# Mutations in a minibinder against a Leuconostoc transcriptional regulatory protein

The target is a transcriptional regulatory protein from Leuconostoc.

Target sequence: MSYSVLIVEDDPMVADIISQFLNRLSDVLFEPIIVVGCIEDAQVKMNMVIIDLLLVDVYLPDGKGTDFLTEQRKKHNSVATIMITAADDRETVRQAMINGVVDYLIKPFQMERFNQAIQKFLMLEDMALGKEKLSQQDINEYFQGESRLEHLDMRLPKGISDATLKLIITTIYTLSDAFSNRMLSQSVALSRVTTKKYLDYLVENDLLQVKITYLEVGRPLTQYTVNNLKSDKLHHLMQ

Starting binder sequence: GSVNFEDLTPEEVKKKLQEYKDFYKKMGDKEEFKKLIKYLMKYLFDDDPNDERYQLAKEVLEELEKQ

A model of the two together, with the target as the first chain:
């Protein structure tokens, strides 16, 4: 899946940094990444190219990015928008929230915070590709974003304990990037049957990935790796 | 067209740093430029003092601190 991005930012260094952060996301492709330095040029690009994600600064040479966004919404353009700006006053943030921004990032920002904002955008796009009708639980998960991670432990299947799950996740981070059930079992001092249950649970929930290597002799080698797109979910489960 | 800093050579990074210096000379916001240089050193070059690109950015920061 690829997504077009329009960055509206007059500072070339900031624009280059944002572009680099987008390029570091390994499981999603942002192409093209278009950079403009003013609102007038942003309007031209919006009329010429379909934009999936708009990243806009508030303070631009020819006006405020929040006013530009307001005008887009009046025209019924619902393009997913993240504010990336030095503006931190209550009124500006409130104006952006009223216009339905996905997120609001105050410069300077950490890469992890930027990644969280992009994950919110990806959740919005994933919802558009899913079921035509949503249950109340689906809707709650969308609006509570990070709280979905907090509720995973409340839905643990029979035979999976929260305490053991946290121990296993903590132990996984002490192992090599690719590990086997045997390595985990030995490190955590639990039976391989027990650790297999937890590995199966983590794979089923997309928190681990599986690689099966077929050897010329013997049983296939099964290895596990952390799913980098969901590493925040794993860190949350450890708490 | 975006730039991927991980693919840039030290010479290309030096050219980028010069472009930023030229931009910030016009704007006069020296403190903002210092913050962004520290940000670039930390997040794009991983605070690695053995990376020549990190050292090029550090030289720019030191020049700004002398002004």
């Amino acid at each position: 899946m690829s997504y077009s991005v329009l960055i509206v930012e007059d500072d070339p260094m900031v624009a280059d940094i944002i572009s680099q952060f987008l390029n570091r996301l390994s499981d999603v492709l942002f192409e093209p990444i278009i950079v403009v330095g003013c609102i007038e040029d942003a309007q031209v690009k919006m009329n010429m190219v379909i934009i999936d994600l708009l990243l806009v600064d508030v303070y631009l040479p020819d006006g405020k990015g929040t006013d530009f966004l307001t005008e887009q919404r009046k025209k019924h353009n619902s393009v997913a928008t993240i504010m990336i700006t030095a503006a931190d006053d209550r009124e500006t943030v409130r104006q952006a929230m009223i216009n339905g921004v996905v997120d609001y990032l105050i410069k300077p920002f950490q890469m992890e915070r930027f990644n969280q904002a992009i994950q919110k955008f990806l959740m919005l796009e994933d919802m558009a590709l899913g079921k035509e009708k949503l249950s109340q639980q689906d809707i709650n998960e969308y609006f509570q974003g990070e709280s979905r991670l907090e509720h995973l432990d409340m839905r643990l299947p029979k035979g999976i304990s929260d305490a053991t799950l946290k121990l296993i996740i903590t132990t996984i981070y002490t192992l090599s990037d690719a590990f086997s059930n045997r390595m985990l079992s030995q490190s955590v001092a639990l039976s391989r049957v027990t650790t297999k249950k937890y590995l199966d649970y983590l794979v089923e929930n997309d928190l681990l990935q599986v690689k099966i290597t077929y050897l010329e002799v013997g049983r296939p080698l099964t290895q596990y790796t952390v799913n980098n797109l969901k590493s925040d979910k794993l860190h949350h489960l450890m708490q | 067209g975006s730039v991927n800093f991980e693919d840039l050579t030290p010479e290309e990074v030096k050219k980028k740093l010069q472009e930023y210096k030229d931009f910030y000379k016009k704007m006069g916001d020296k403190e903002e430029f210092k913050k962004l240089i520290k940000y670039l050193m930390k997040y794009l070059f991983d605070d690695d003092p053995n990376d020549e690109r990190y050292q090029l950015a550090k030289e720019v920061l030191e020049e700004l601190e002398k002004q």

All structures and binding outcomes described here are computed predictions, not measurements.

## 1. F5Y

Phe5, in the binder's N-terminal loop, rests against target Asp16 and Gln20 and makes a backbone hydrogen bond to the latter. Set against the starting design, the first baseline, mutant F5Y shows a predicted loss in affinity and is dropped. Tyr5 keeps the same contacts, so they do not explain the loss. The added hydroxyl may be costly to shield from water.

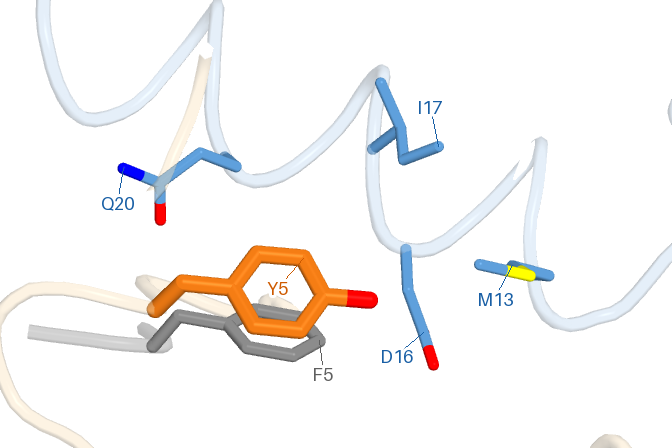
F5Y beside target Asp16 and Gln20, with the old side chain in gray, the new one in orange and target residues in blue. Only one of the repeated predictions is pictured each time, with dashes for its possible hydrogen bonds; the description keeps to bonds found in a majority of the models.

## 2. D46G

Binder Asp46 sits in a loop and only grazes target Arg24. The prediction for D46G is far worse than for the baseline, and the mutant cannot be placed reliably on the target. So light a contact hardly accounts for this. The negative charge may matter near Arg24, or glycine may leave the loop too flexible.

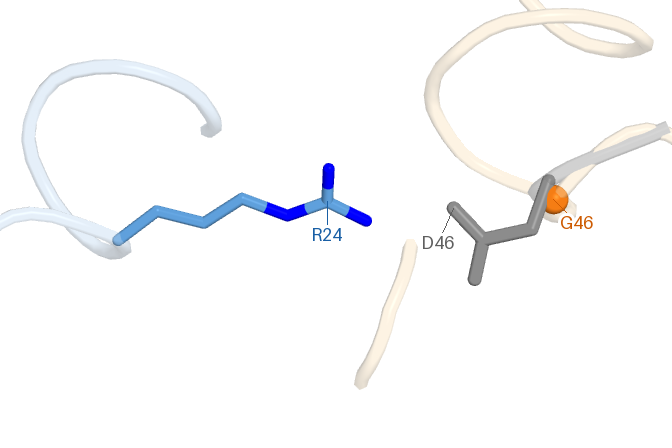
D46G, overlaid on the baseline pose, near target Arg24.

## 3. E6K

Glu6, in the binder's N-terminal loop, forms a salt bridge with target Arg24. With E6K in place, the target is predicted to be engaged less well than by the baseline. No dependable pose emerges, but the reversed charge probably turns attraction to Arg24 into repulsion.

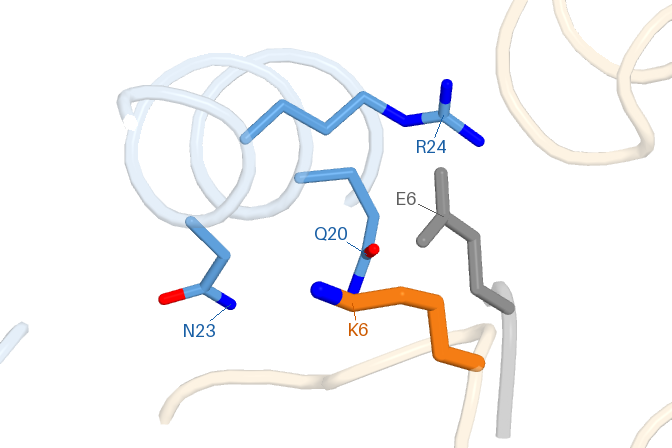
E6K with target Gln20, Asn23 and Arg24.

## 4. Y39I

Tyr39, on binder helix 2, lies against target Pro108 and Phe109 and hydrogen-bonds to the Phe109 backbone. Upon mutation Y39I, the complex is predicted to form more readily, and this mutant becomes the baseline.

Ile39 instead meets target Ile17. Binder Lys35 now contacts target Pro108, and binder Tyr43 gains hydrogen bonds to target Gln110 and Glu112. The smaller side chain may let helix 2 settle so that these neighbors more than repay the lost contacts.

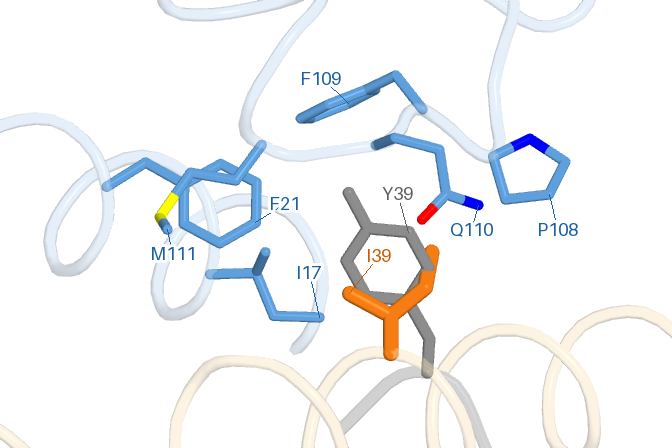
Y39I among target Ile17, Phe21, Pro108 and Phe109.

## 5. F5S

This mutation puts a small polar residue where binder Phe5 meets target Asp16 and Gln20. As long as F5S is included, the binder is expected to fall far short of the baseline. Its position on the target becomes uncertain. Serine probably lacks the nonpolar surface needed to hold the loop against the target helix.

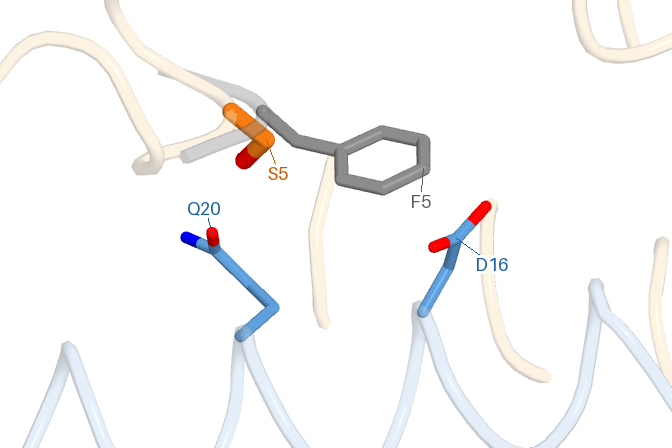
F5S, overlaid on the baseline pose, beside target Asp16 and Gln20.

## 6. F5T

Here the ring of binder Phe5, lying on target Asp16 and Gln20, gives way to a branched side chain. With F5T, the modelled binder appears to bind far less tightly than the baseline, and no reliable pose is found. Together with the serine and tyrosine mutants, this suggests that the site prefers a large, wholly nonpolar side chain.

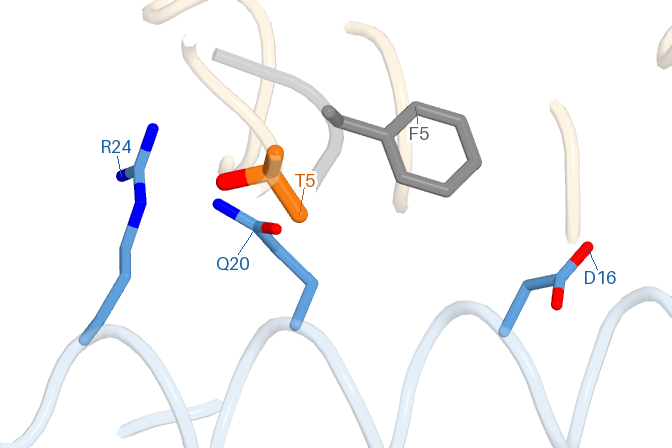
F5T, overlaid on the baseline pose, with target Asp16, Gln20 and Arg24.

## 7. F33V

Phe33, on binder helix 2, presses against target Met13. Mutant F33V shows a large computed loss in affinity relative to the baseline. Val33 makes no lasting contact with the target, although binder Tyr20 picks up target Pro12. Valine is probably too short to cover Met13, and its branching near the backbone is also less suited to a helix.

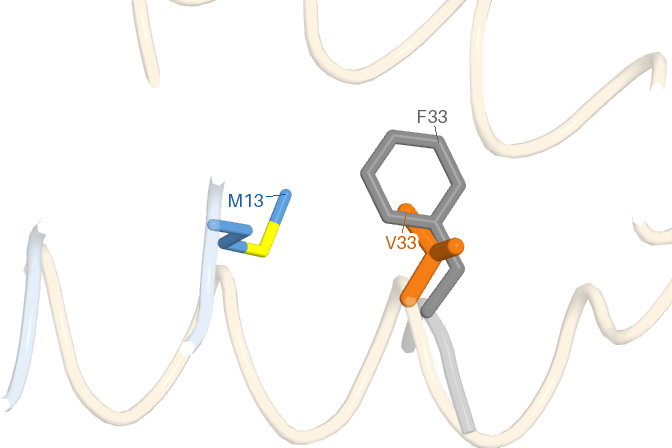
F33V next to target Met13.

## 8. Y24S

Tyr24, on binder helix 1, touches target Asp11 and Met13 and hydrogen-bonds to Asp11. For Y24S, the prediction is no real difference from the baseline, which keeps its tyrosine. Ser24 has no persistent target contact, while binder Glu19 and Tyr20 both reach target Pro12. These contacts may compensate, or the tyrosine may contribute little to begin with.

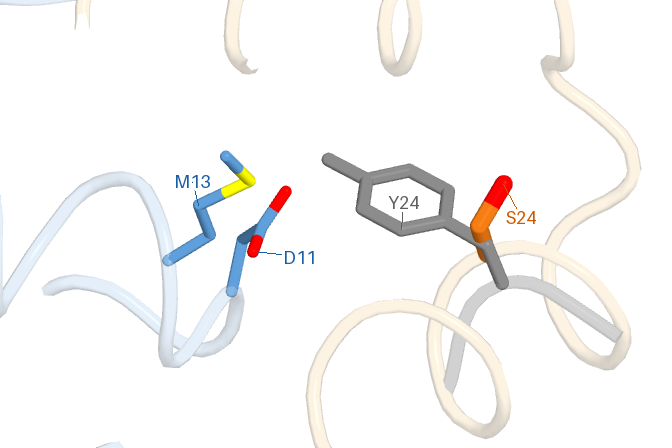
Y24S with target Asp11 and Met13.

## 9. F23P

Phe23, on binder helix 1, covers target Asp10, Asp11 and Pro12. With F23P in place, predicted engagement of the target is far poorer than with the baseline. Pro23 holds none of these contacts, though binder Tyr20 gains one with target Pro12. Proline removes the aromatic surface and cannot donate a helical backbone hydrogen bond, so lost packing and a distorted helix may both contribute.

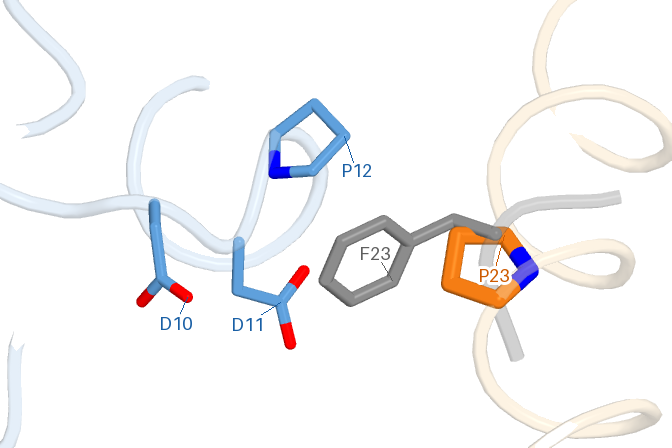
F23P beside target Asp10, Asp11 and Pro12.

## 10. Y20F

Tyr20, on binder helix 1, sits against target Met13 and Asp16 and hydrogen-bonds to Asp16. Upon mutation Y20F, the complex is predicted to form far less readily than with the baseline. The mutant has no trustworthy pose. Since only the hydroxyl is removed, its hydrogen bond to Asp16 is likely to be an important anchor.

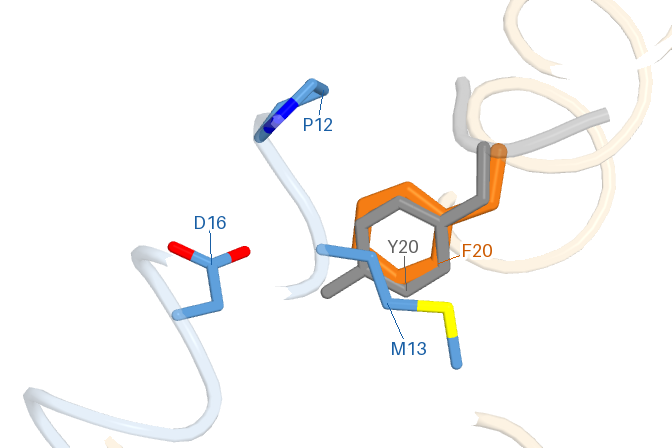
Y20F with target Pro12, Met13 and Asp16.

## 11. Y20G

This mutation removes the whole side chain through which binder Tyr20 contacts target Met13 and Asp16. A binder carrying Y20G is expected to underperform the baseline by a wide margin, and its placement is again uncertain. The missing hydroxyl could explain both mutants at this position, and glycine may also loosen the helix.

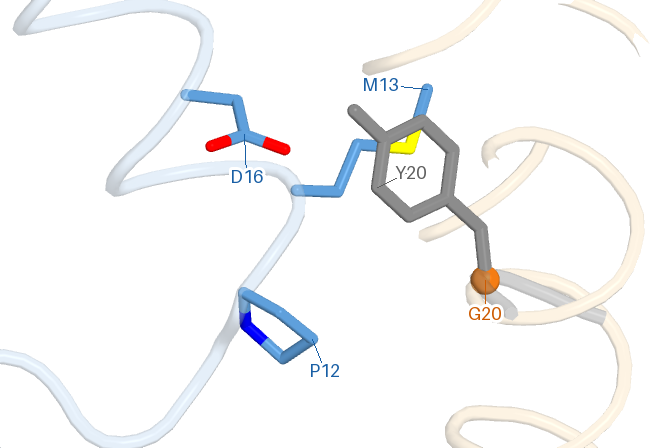
Y20G, overlaid on the baseline pose, near target Pro12, Met13 and Asp16.

## 12. K16M

Lys16, on binder helix 1, forms a salt bridge with target Asp16. With K16M, the binder is predicted to hold the target less tightly than the baseline does. Met16 only brushes Asp16, while binder Ser2 gains a hydrogen bond to target Asn23. Methionine is similar to lysine in size, which points to the lost charge as the likely cause.

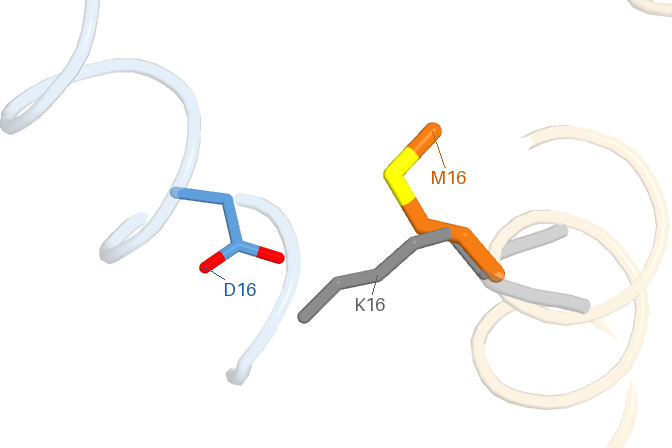
K16M beside target Asp16.

## 13. F33L

Leucine here replaces the ring that binder Phe33 lays on target Met13. Mutant F33L gives a predicted loss in affinity against the baseline, though a smaller one than F33V. Leu33 still reaches Met13. The order of phenylalanine, leucine and valine suggests that broader nonpolar coverage of this methionine is favorable.

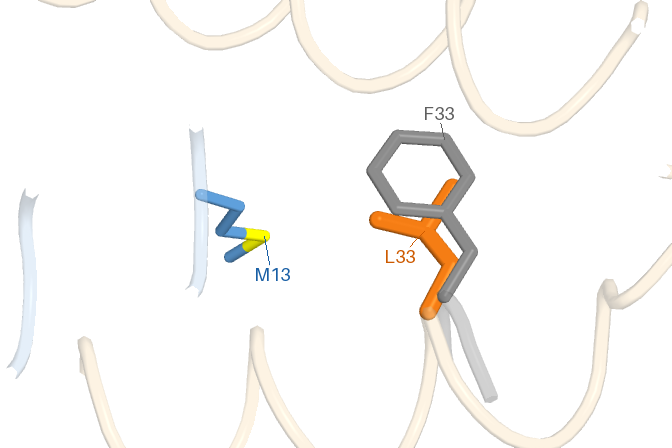
F33L next to target Met13.

## 14. L36W

Leu36, on binder helix 2, contacts target Met13, Val14 and Ile17. The computed verdict on L36W is better, and the baseline now carries Y39I/L36W.

Trp36 keeps those contacts and extends to target Lys107, Pro108 and Phe109. Binder Glu19 and Tyr20 also meet target Pro12, while binder Glu32 comes near the like-charged target Asp11. The broad indole ring probably helps by bridging the target's nonpolar helix face and the adjacent loop.

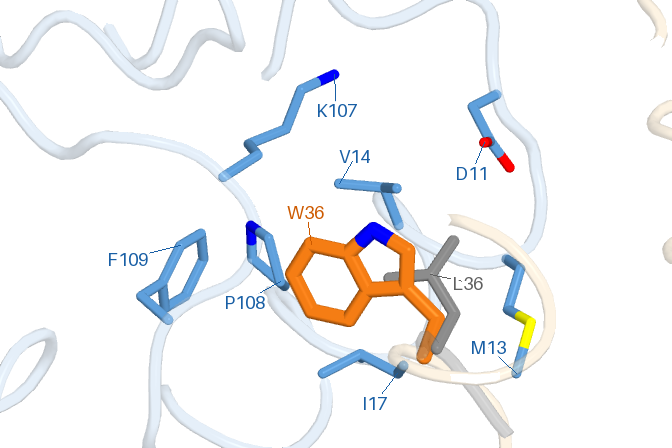
L36W among target Met13, Val14, Ile17, Lys107, Pro108 and Phe109.

## 15. G1Y

Gly1, at the binder's N terminus, makes only glancing contact with target Ile33. With G1Y in place, the target is predicted to be engaged about as well as by the baseline, and the mutation is not kept. Tyr1 rests on target Ile34, but binder Val3 loses a backbone hydrogen bond to target Asn23. The two changes may cancel.

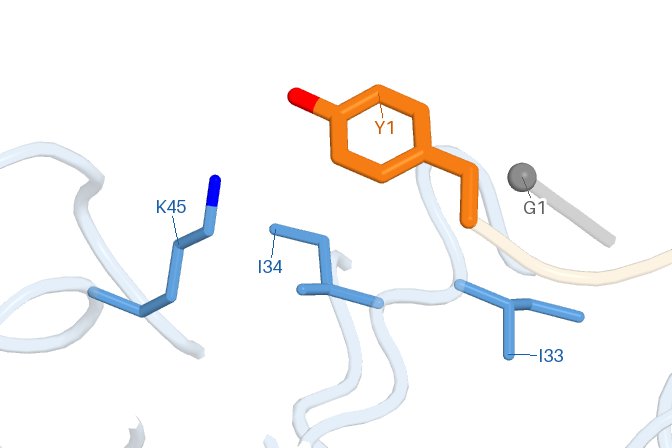
G1Y with target Ile33, Ile34 and Lys45.

## 16. E32W

Glu32, on binder helix 2, lies close to target Asp11, another negative residue. Upon mutation E32W, the modelled complex forms about as readily, so the baseline stands. Trp32 contacts target Ala86, Lys107 and Pro108 and removes the pairing of like charges. These seemingly favorable changes leave the neutral result unexplained, though the position may be too exposed to matter much.

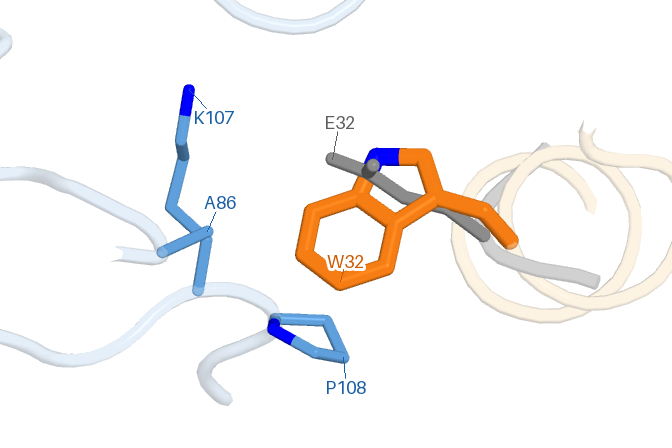
E32W near target Ala86, Lys107 and Pro108.

## 17. M27K

Met27, on binder helix 1, has no consistent contact with the target. As long as M27K is included, the binder is expected to outbind the baseline, and the mutation is carried forward. Lys27 forms a salt bridge with target Asp11. This pairing at an acidic target loop apparently outweighs the loss of the backbone hydrogen bond between binder Val3 and target Asn23.

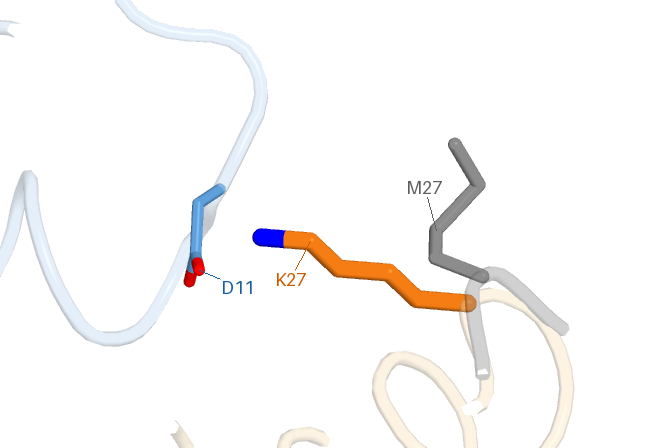
M27K beside target Asp11.

## 18. E6S

This mutation replaces binder Glu6, the salt-bridge partner of target Arg24, with a small neutral residue. With E6S, the modelled binder appears to bind about as tightly as the baseline, which is retained. Ser6 gives up the bridge and merely skims target Gln20. The bridge therefore seems dispensable here, and E6K, tested on an earlier baseline, probably suffers mainly from its positive charge.

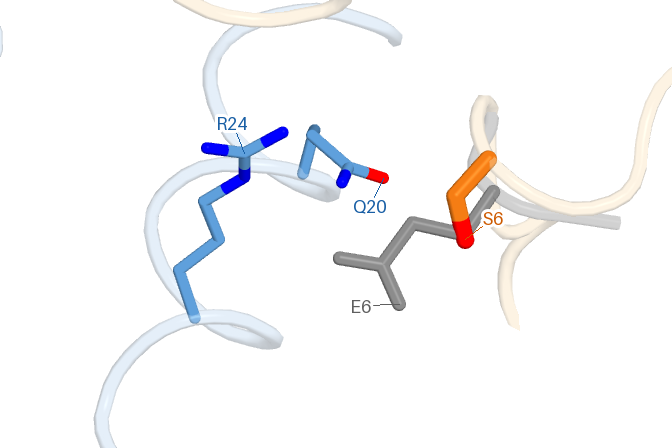
E6S with target Gln20 and Arg24.

## Final design and target preferences

The best design carries Y39I/L36W/M27K. It is predicted to bind far better than the starting design, and its interface is modelled with confidence.

Final binder sequence: GSVNFEDLTPEEVKKKLQEYKDFYKKKGDKEEFKKWIKILMKYLFDDDPNDERYQLAKEVLEELEKQ

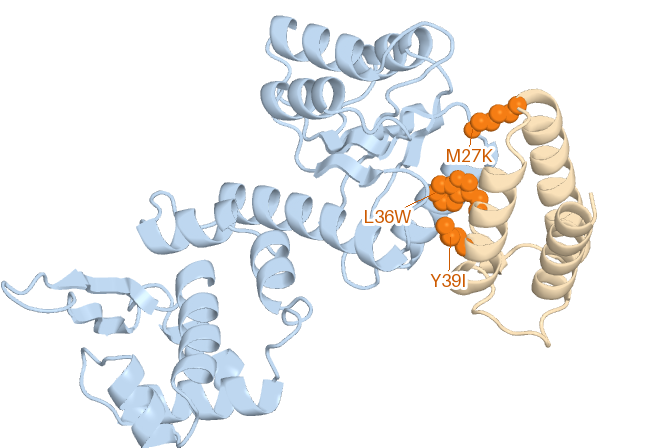
The whole final complex, with the target in pale blue, the binder in pale orange and the side chains changed by Y39I/L36W/M27K as orange spheres.

The predictions favor large nonpolar side chains around target Met13, Val14 and Ile17. On binder helix 2, this means phenylalanine at position 33 and tryptophan at 36, which also reaches the target loop around Pro108. At position 39 they prefer isoleucine to tyrosine, perhaps for the room it gives its neighbors, since Ile39 has no steady target contact in the final complex. Binder Phe5 and Phe23 supply further aromatic packing, although position 23 is tested only with proline.

Around this core, the predictions favor partners for the target's acidic residues: the binder's Tyr20 hydroxyl and Lys16 for target Asp16, and binder Lys27 for target Asp11. They also favor keeping binder Asp46, which forms a salt bridge with target Arg24 in the final complex. Binder positions 1, 6, 24 and 32 each tolerate a substitution without predicted gain.

The changes to avoid, by these predictions, are small or hydroxyl-bearing side chains at binder position 5, a smaller side chain at 33, loss of the hydroxyl at 20 or the charge at 16, a positive charge at 6, proline at 23 and glycine at 46.